Reading a nanobody's interface with a DUF995 domain, change by change

The surface covered here combines an aromatic, largely apolar patch on β-strands with nearby loops that carry acidic side chains. It belongs to a DUF995 domain-containing protein from Alphaproteobacteria, and the binder is a nanobody, a single antibody domain that reaches its target mainly through three loops, CDR1, CDR2 and CDR3. The structures are computed models, and every binding effect comes from a structure predictor's scoring of the interface; nothing was measured in a laboratory.

Target sequence: MHLRLAAAALFLALPAFAQDLATGDTLKAAIADKTVQGSMIESGAYTEFYAADGTIKGDGYTGTWAVEGDQMCFDYGEGANCWSVRLEGDTVTWVKDGKDDGTGTLIPGNVNNY
Starting nanobody sequence: QVKLQESGGGLVQPGESLTLSCAVSVRTFSLYSMGWYRQAPGKQREMVASITIGGSTDYLDSVKGRFTVSRDNTKNTVKLQMNSLKPEDTAIYYCNANGVGVSLARAYWGQGTQVTVSS

The two are predicted to dock like this:
Amino acid sequence: MHLRLAAAALFLALPAFAQDLATGDTLKAAIADKTVQGSMIESGAYTEFYAADGTIKGDGYTGTWAVEGDQMCFDYGEGANCWSVRLEGDTVTWVKDGKDDGTGTLIPGNVNNY
Amino acid sequence: QVKLQESGGGLVQPGESLTLSCAVSVRTFSLYSMGWYRQAPGKQREMVASITIGGSTDYLDSVKGRFTVSRDNTKNTVKLQMNSLKPEDTAIYYCNANGVGVSLARAYWGQGTQVTVSS
């Protein structure tokens, strides 16, 4: 009499959000010298150029950006604020506290000459 | 934190004018798009006028030609000049601010000021 032991393989579903976030080196390479044109959920449309030297150039304004750890940090003169980033091709998603706060499209160069 | 304070509301007759003002307490006021919204009893809040950081304006169709929005970045104020007022303009008027870009992208609201146009 042969007893068959059935081994149940448990396939764990991987959490989608944590695996899709960019690392700091990938983020810096993707963002530097790019225009991002997109929309934030609360405030709507934006377009900004992120110079490799850490300058943000907007339409009639400037700021600074840096990658700190695996986050992109922005400072327009009221202190730094940081987002995690999901990169999917040319699409950027700004993620904070597990929520998608906005999106944008990466375009090489300072396309609006800001 | 951004704090908005409206003033200039009141009771007026049809055809009269009012000027609403909004004082905004923030160091970087020039980085905020400004707007005026209104809400009449039993109705949804609606945008009335907006002005971008660059000074471009937009208006609700029913107020075009009667209302003018303006901003003064040296005084941290936004104003709504309301001419040829009609009873349908009766509402609470709210000042609204939205910051630029990614990091300032928050919406702020004042407490509102009542405008009543007698019928």

Residues are numbered sequentially along each chain, not by an antibody scheme. On the target, the strands supplied Met40, Tyr46, Phe74, Trp83 and Trp94, and the loops supplied Glu42, Ser43, Asp59 and Glu78. In the starting nanobody, CDR3 did most of the work: Val102 sat against the aromatic patch, with Val100 on Tyr61 and Leu104 on Tyr76. CDR1 lay near Tyr76 and Glu78, and CDR2 touched Tyr61. This nanobody was the first template. Each variant was compared with the current template and replaced it only if predicted to bind better.

The first variant combined Thr28Tyr + Leu31Ile + Ser103Tyr + Leu104Met. In the template, Thr28 hydrogen-bonded to target Glu78, Leu31 lay on Tyr61 and Tyr76, Ser103 touched Phe74 and Trp83, and Leu104 covered Tyr76. The predicted effect was strongly negative, and the template stayed. The model gave no reliable placement for the new side chains. Two bulky tyrosines may have been hard to fit, but the four changes cannot be separated.

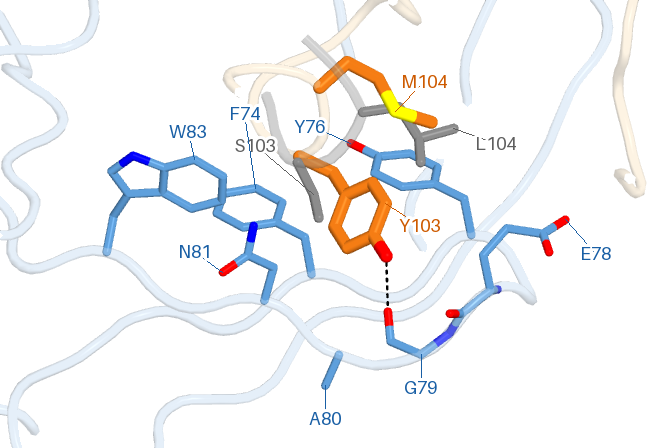
Ser103Tyr and Leu104Met near target Phe74, Tyr76, Glu78 and Trp83, with the old side chains in gray, the new ones in orange and the target in blue. Here and below, any dashes link polar atoms that lie close in one sampled model; only those that persist from model to model count as bonds in the text.

Next came a single change, Val102Gly. Val102, in CDR3, touched target Met40, Tyr46, Phe74, Trp83 and Trp94. This variant was predicted to bind worse, so the template was kept. Its pose was uncertain, but glycine has no side chain with which to replace valine's apolar contacts, which probably explains the loss.

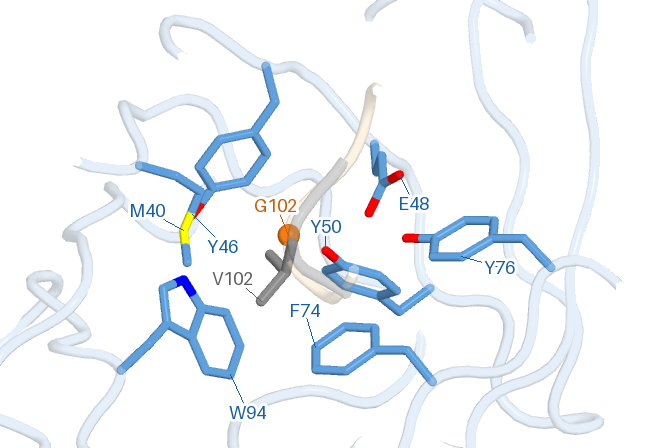
Val102Gly beside target Met40, Tyr46, Phe74 and Trp94.

Arg27Tyr + Ile53Asn + Val100Thr + Gly101Val spanned all three loops. The side chain of Arg27 hydrogen-bonded to the backbone of target Gly77, Ile53 and Val100 both lay on Tyr61, and Gly101 only grazed its neighbors, among them Tyr46 and Tyr76. Predicted affinity fell sharply, leaving the template in place. No dependable contacts were modelled. Two apolar residues facing Tyr61 had become polar, a plausible contributor, though not one this combination can isolate.

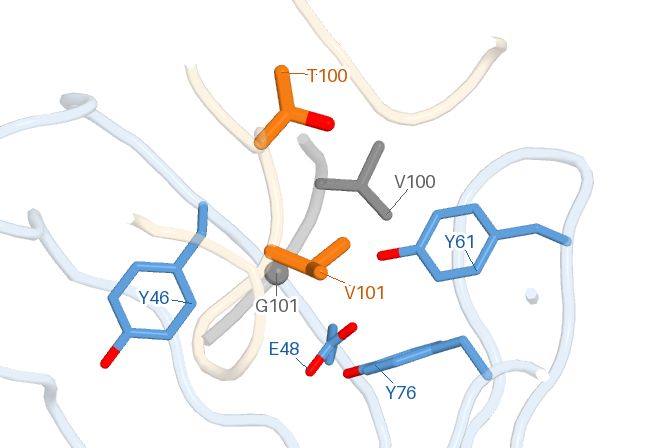
Val100Thr and Gly101Val near target Tyr46, Glu48, Tyr61 and Tyr76.

Arg27Ile + Asn98Thr + Gly99Ser + Ser103Lys followed. Besides the Arg27 and Ser103 contacts already described, Asn98 touched target Ser43 and Gly99 came only lightly against it. The variant was predicted to bind worse than the template, which stayed. Lys103 did gain a salt bridge with Glu78 and a contact with Tyr76, and Ile27 touched Glu78. However, Thr98 and Ser99 held no lasting contact, and binder Ala105 lost its contact with Met40. One new charge pair perhaps did not repay the contacts given up.

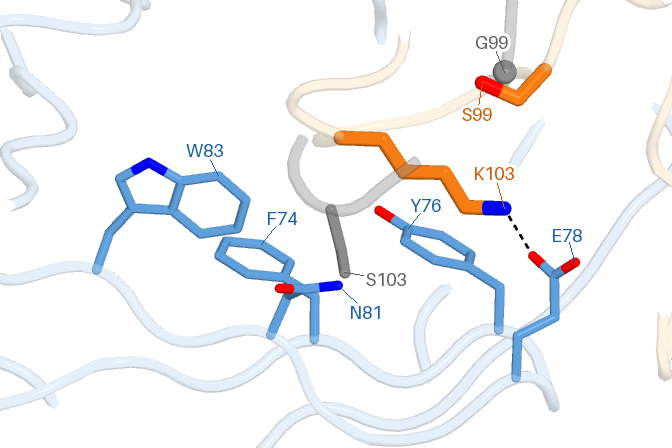
Gly99Ser and Ser103Lys near target Phe74, Tyr76, Glu78 and Trp83.

Val100Gln tested one CDR3 position alone. Val100 lay against the ring of target Tyr61. The predicted effect was negative, and the template was unchanged. The new side chain could not be placed with confidence, but glutamine's polar amide is likely a poorer partner than compact, apolar valine for this aromatic surface.

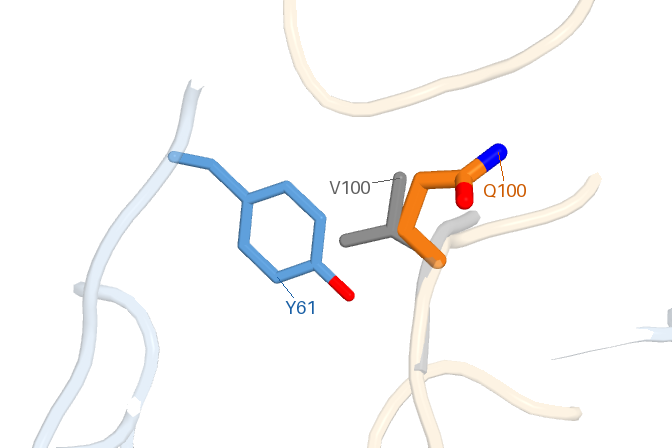
Val100Gln facing target Tyr61.

Arg27His + Thr28Arg + Val100Leu + Leu104Trp altered CDR1 and CDR3 together. The old residues bonded to the Gly77 backbone, bonded to Glu78, and lay on Tyr61 and Tyr76, respectively. This variant was predicted to bind far worse, and the template remained. With no trustworthy pose, the cause stays open; the much larger tryptophan may have been difficult to accommodate.

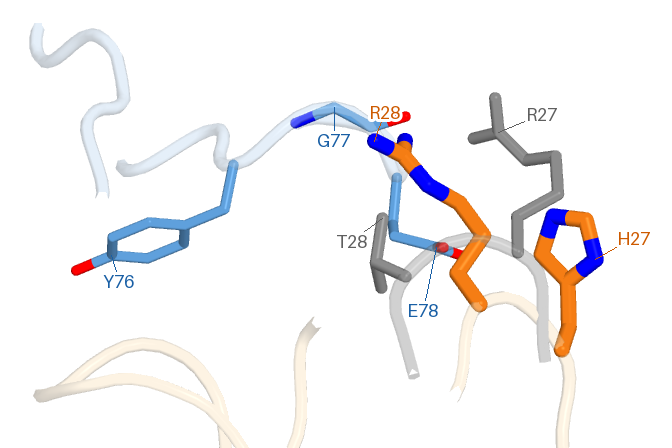
Arg27His and Thr28Arg near target Tyr76, Gly77 and Glu78.

Asp58Lys + Gly99Pro + Val102Pro + Ser103Arg came next. Asp58, in CDR2, had no lasting target contact, and Gly99 only brushed Ser43. Val102 filled the aromatic patch, while Ser103 touched Phe74 and Trp83. Predicted affinity dropped by a large margin, so the template was retained. The model did not settle on a clear interface. Proline restricts the backbone, and two in one loop may have disturbed CDR3's shape, although the other changes could also have contributed.

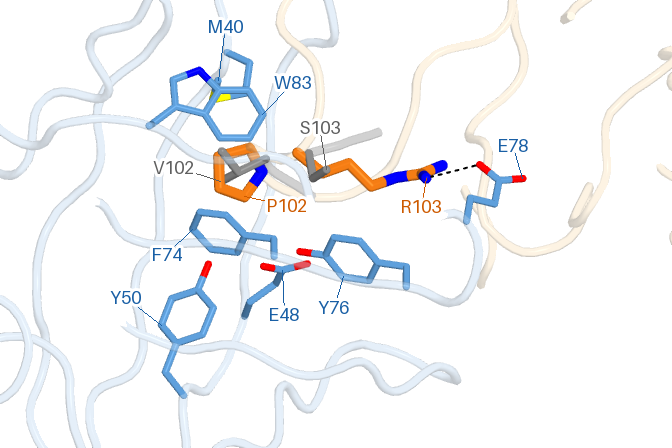
Val102Pro and Ser103Arg near target Met40, Phe74, Tyr76, Glu78 and Trp83.

Gly99Arg changed CDR3 at one position, where glycine only lightly met target Ser43. The predicted effect was positive, and this variant became the new template. Arg99 formed a salt bridge with Glu78, and opposite charges offer a simple likely reason for the gain. Nearby, the backbone of Ser103 bonded to Ser43 and Leu104 now touched Trp83 and Asp101, while Ala105 lost its contact with Met40.

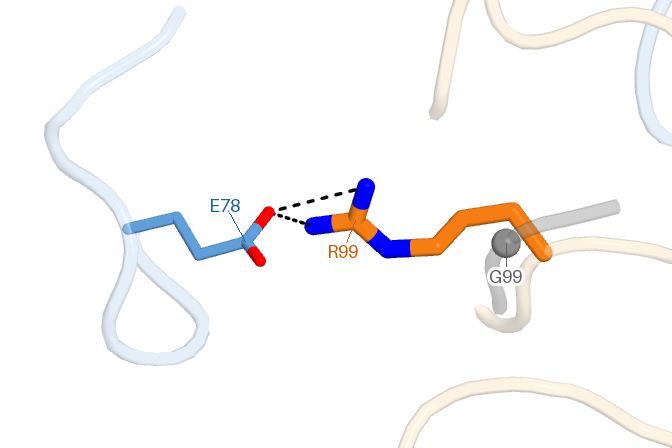
Gly99Arg and target Glu78.

From this template, Thr28Ile + Leu31Phe + Thr52Val + Leu104Ala was tried. Thr28 bonded to Glu78, Leu31 touched Tyr76 and Glu78, Thr52 in CDR2 bonded to Asp59, and Leu104 lay on Trp83 and Asp101. The variant was predicted to bind worse, and the Arg99 template stayed. Phe31 kept only Tyr76, while the other three new residues made slight contacts. Valine cannot replace threonine's hydrogen bond to Asp59, which may be part of the loss.

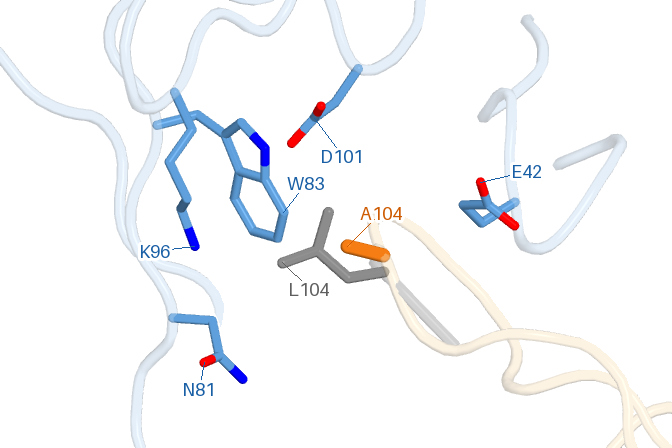
Leu104Ala near target Glu42, Trp83 and Asp101.

Val102Ile was a small change in size, adding one carbon to the residue at the aromatic patch. Val102 touched Met40, Tyr46, Phe74, Trp83 and Trp94, and its backbone bonded to Tyr76. Predicted affinity nevertheless fell steeply, and the template held. Ile102 kept all of those contacts. Leu31 exchanged Glu78 for Tyr61, and Ala105 lost a backbone-to-backbone bond with Ser43. These shifts do not account for so large a drop.

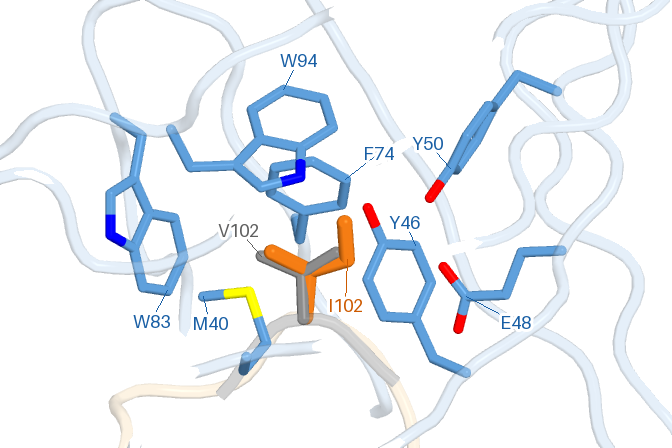
Val102Ile among target Met40, Tyr46, Phe74, Trp83 and Trp94.

Gly101Leu placed a large side chain where glycine only skimmed Met40, Ser43, Tyr46, Glu48, Tyr61 and Tyr76. It was predicted to bind far worse than the template, which did not change. The pose was unreliable, but with so many target residues close by, there was probably little room for leucine.

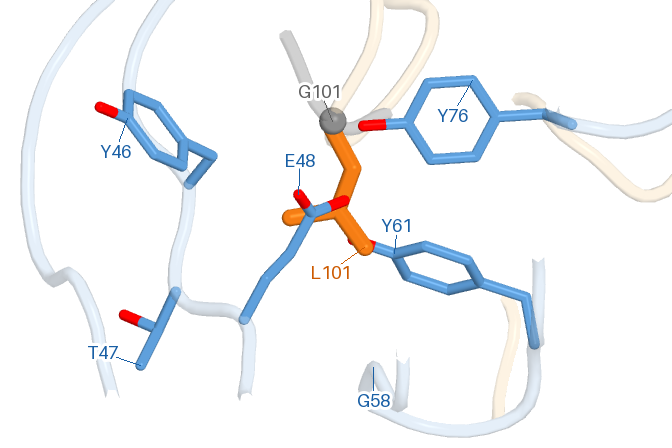
Gly101Leu, laid onto the earlier design's pose, near target Tyr46, Glu48, Tyr61 and Tyr76.

Arg106Asp reversed a charge in CDR3, where Arg106 lay against target Glu42. The predicted effect was negative, so the template was kept. Asp106 sat close to Glu42, and repulsion between the two negative charges is the likely reason.

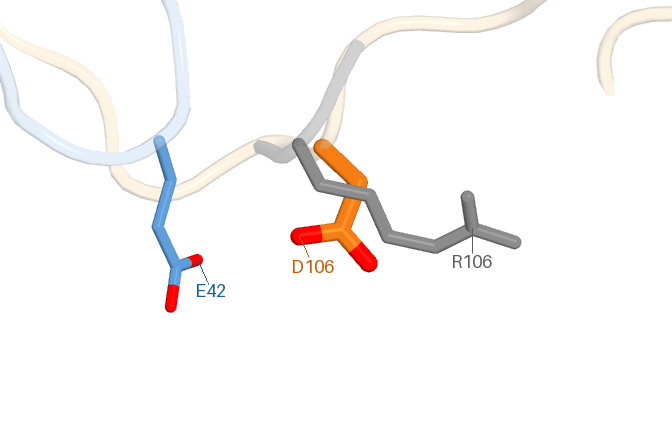
Arg106Asp beside target Glu42.

Arg27Asn + Ile53Trp + Val102Ile + Arg106His followed. In this template Arg27 had no steady target contact; Ile53 lay on Tyr61, Val102 filled the aromatic patch, and Arg106 touched Glu42. The variant was predicted to bind far worse, and the template stayed. No confident arrangement emerged. Since Val102Ile alone had carried a similarly large predicted penalty, it may account for much of this one.

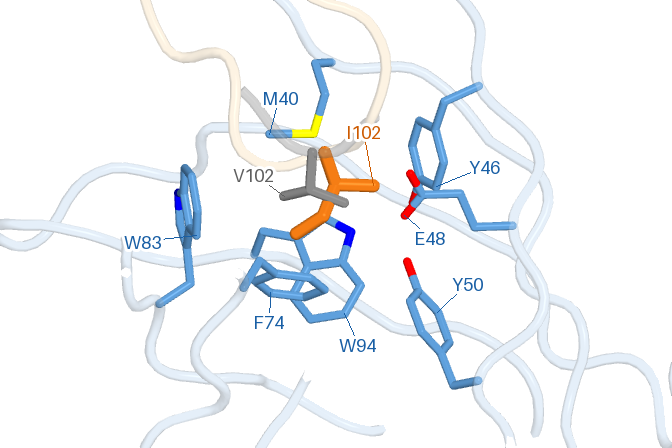
Val102Ile, here as part of a combination, near target Met40, Tyr46, Phe74, Trp83 and Trp94.

Asn98Thr + Ser103Lys + Leu104Ile + Ala105Met changed four CDR3 residues. Asn98 lightly touched Ser43, the backbones of Ser103 and Ala105 bonded to Ser43, and Leu104 lay on Trp83 and Asp101. Predicted affinity again fell by a large amount, with no change of template. The placement was too uncertain to show which contacts survived, so the cause cannot be assigned.

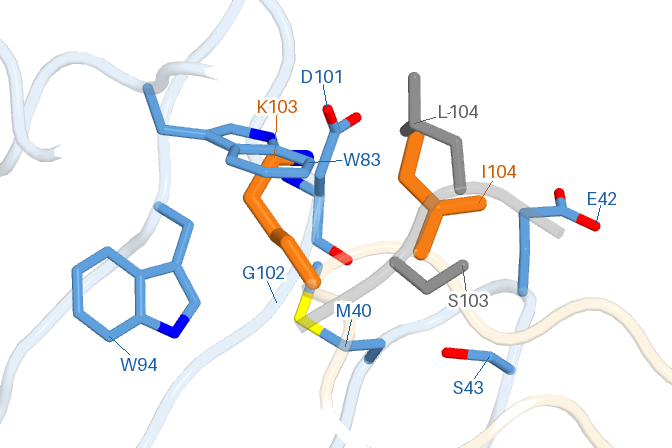
Ser103Lys and Leu104Ile, laid onto the earlier design's pose, near target Ser43, Trp83, Trp94 and Asp101.

Gly54Arg put a positive side chain in CDR2, where the glycine backbone bonded to the backbone of target Asp59. Predicted affinity was essentially unchanged, and the template was not replaced. Arg54 formed a salt bridge with Asp59, but Leu31 lost its contact with Glu78, which may have offset the gain.

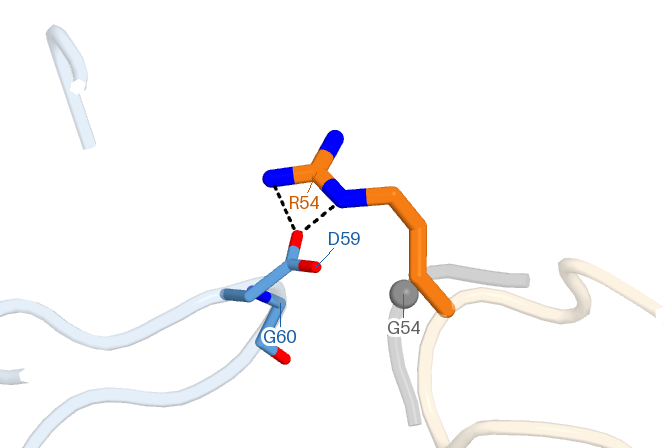
Gly54Arg beside target Asp59 and Gly60.

Leu31Lys + Ile53Leu + Leu104Ser + Ala105Lys touched all three loops. Leu31 lay on Tyr76 and Glu78, Ile53 on Tyr61, and Leu104 on Trp83 and Asp101, while the Ala105 backbone bonded to that of Ser43. The combination was predicted to bind better and became the template. The Lys31 side chain bonded to the Tyr76 backbone and lay against Glu78, and Leu53 reached Gly60 as well as Tyr61. Ser104 and Lys105 made only slight contacts, and Thr28 lost its bond to Glu78. Added positive charge near acidic residues may have helped, but no single change can claim the gain.

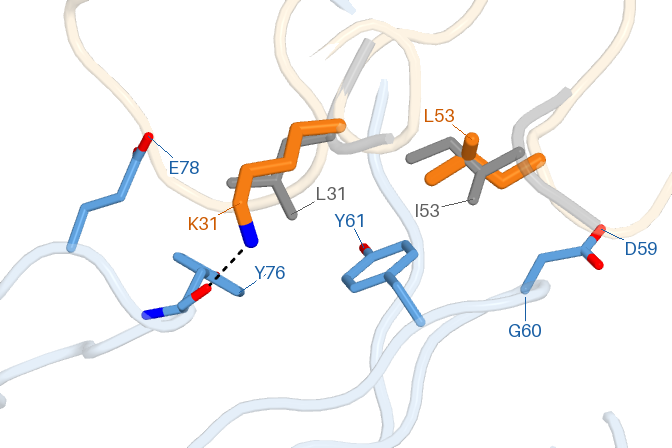
Leu31Lys and Ile53Leu near target Asp59, Gly60, Tyr61, Tyr76 and Glu78.

Gly54Asp returned to CDR2, where the backbone of Gly54 now made two hydrogen bonds with Asp59. This variant was predicted to bind far worse, so the Lys31 template stayed. Its pose was unclear, but a second negative charge beside Asp59 would be expected to repel it.

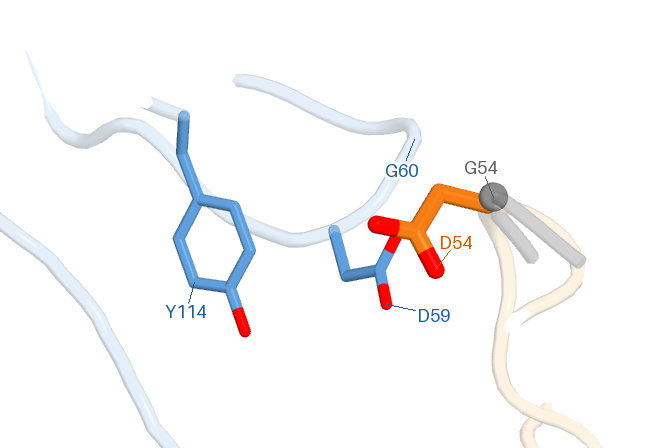
Gly54Asp, laid onto the earlier design's pose, near target Asp59 and Gly60.

Lys31Leu + Thr52Ser + Lys105Ala + Ala107Asp was compared with the same template. Lys31 bonded to the Tyr76 backbone and touched Glu78, Thr52 bonded to Asp59, Lys105 grazed Glu42 and Ser43, and the Ala107 backbone bonded to that of Glu42. The variant was predicted to bind worse and was not carried forward. Leu31 kept only Glu78, whereas Ser52 and Asp107 preserved the bonds at their positions. Ala105 and Thr28 regained bonds to Ser43 and Glu78, but Asn98 lost Ser43. Removing two positive charges and adding a negative one probably suited this acidic surface poorly, though the shares are unknown.

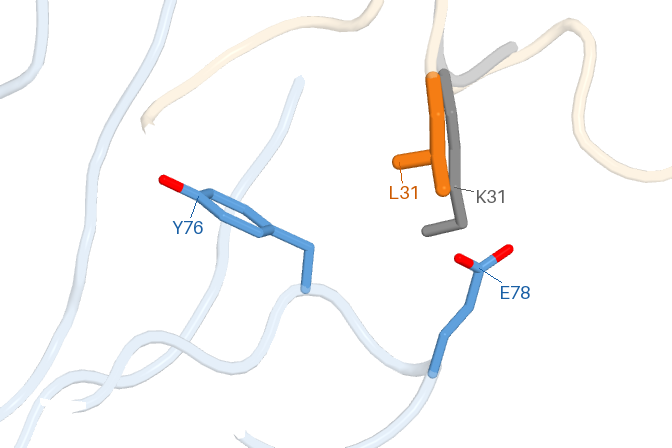
Lys31Leu near target Tyr76 and Glu78.

The overall best was therefore the template carrying Gly99Arg + Leu31Lys + Ile53Leu + Leu104Ser + Ala105Lys. It was predicted to bind far better than the starting nanobody, with moderate confidence in its modelled interface.

Best nanobody sequence: QVKLQESGGGLVQPGESLTLSCAVSVRTFSKYSMGWYRQAPGKQREMVASITLGGSTDYLDSVKGRFTVSRDNTKNTVKLQMNSLKPEDTAIYYCNANRVGVSSKRAYWGQGTQVTVSS

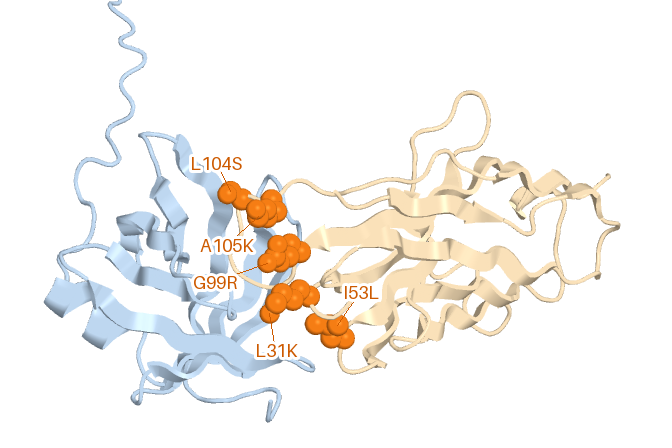
The whole modelled complex, with the target in pale blue, the nanobody in pale orange and the side chains that differ from the start as orange spheres.

What this target wants, as far as the predictions show, is a compact apolar core surrounded by well-placed positive charge. At binder position 102, they favored valine over both glycine and isoleucine, each tested alone. Position 100 favored valine over glutamine opposite Tyr61, and position 101 favored glycine over leucine. Arginine suited position 99, opposite Glu78, and position 106, beside Glu42, where aspartate was unfavorable. At position 54, glycine kept backbone bonds to Asp59; arginine was tolerated, but aspartate was strongly disfavored. Lys31 and Leu53 came from a favorable combination, so their separate value is unproven, as is that of Ser104 and Lys105. Thr52 is worth keeping for its bond to Asp59, though its replacements were never tested alone. The predictions advise against extra bulk at 101, any tested replacement of Val102, and new negative charge near Glu42 or Asp59. Positive charge is no universal remedy: lysine or arginine at 103 appeared only in variants predicted to be worse, always alongside other changes.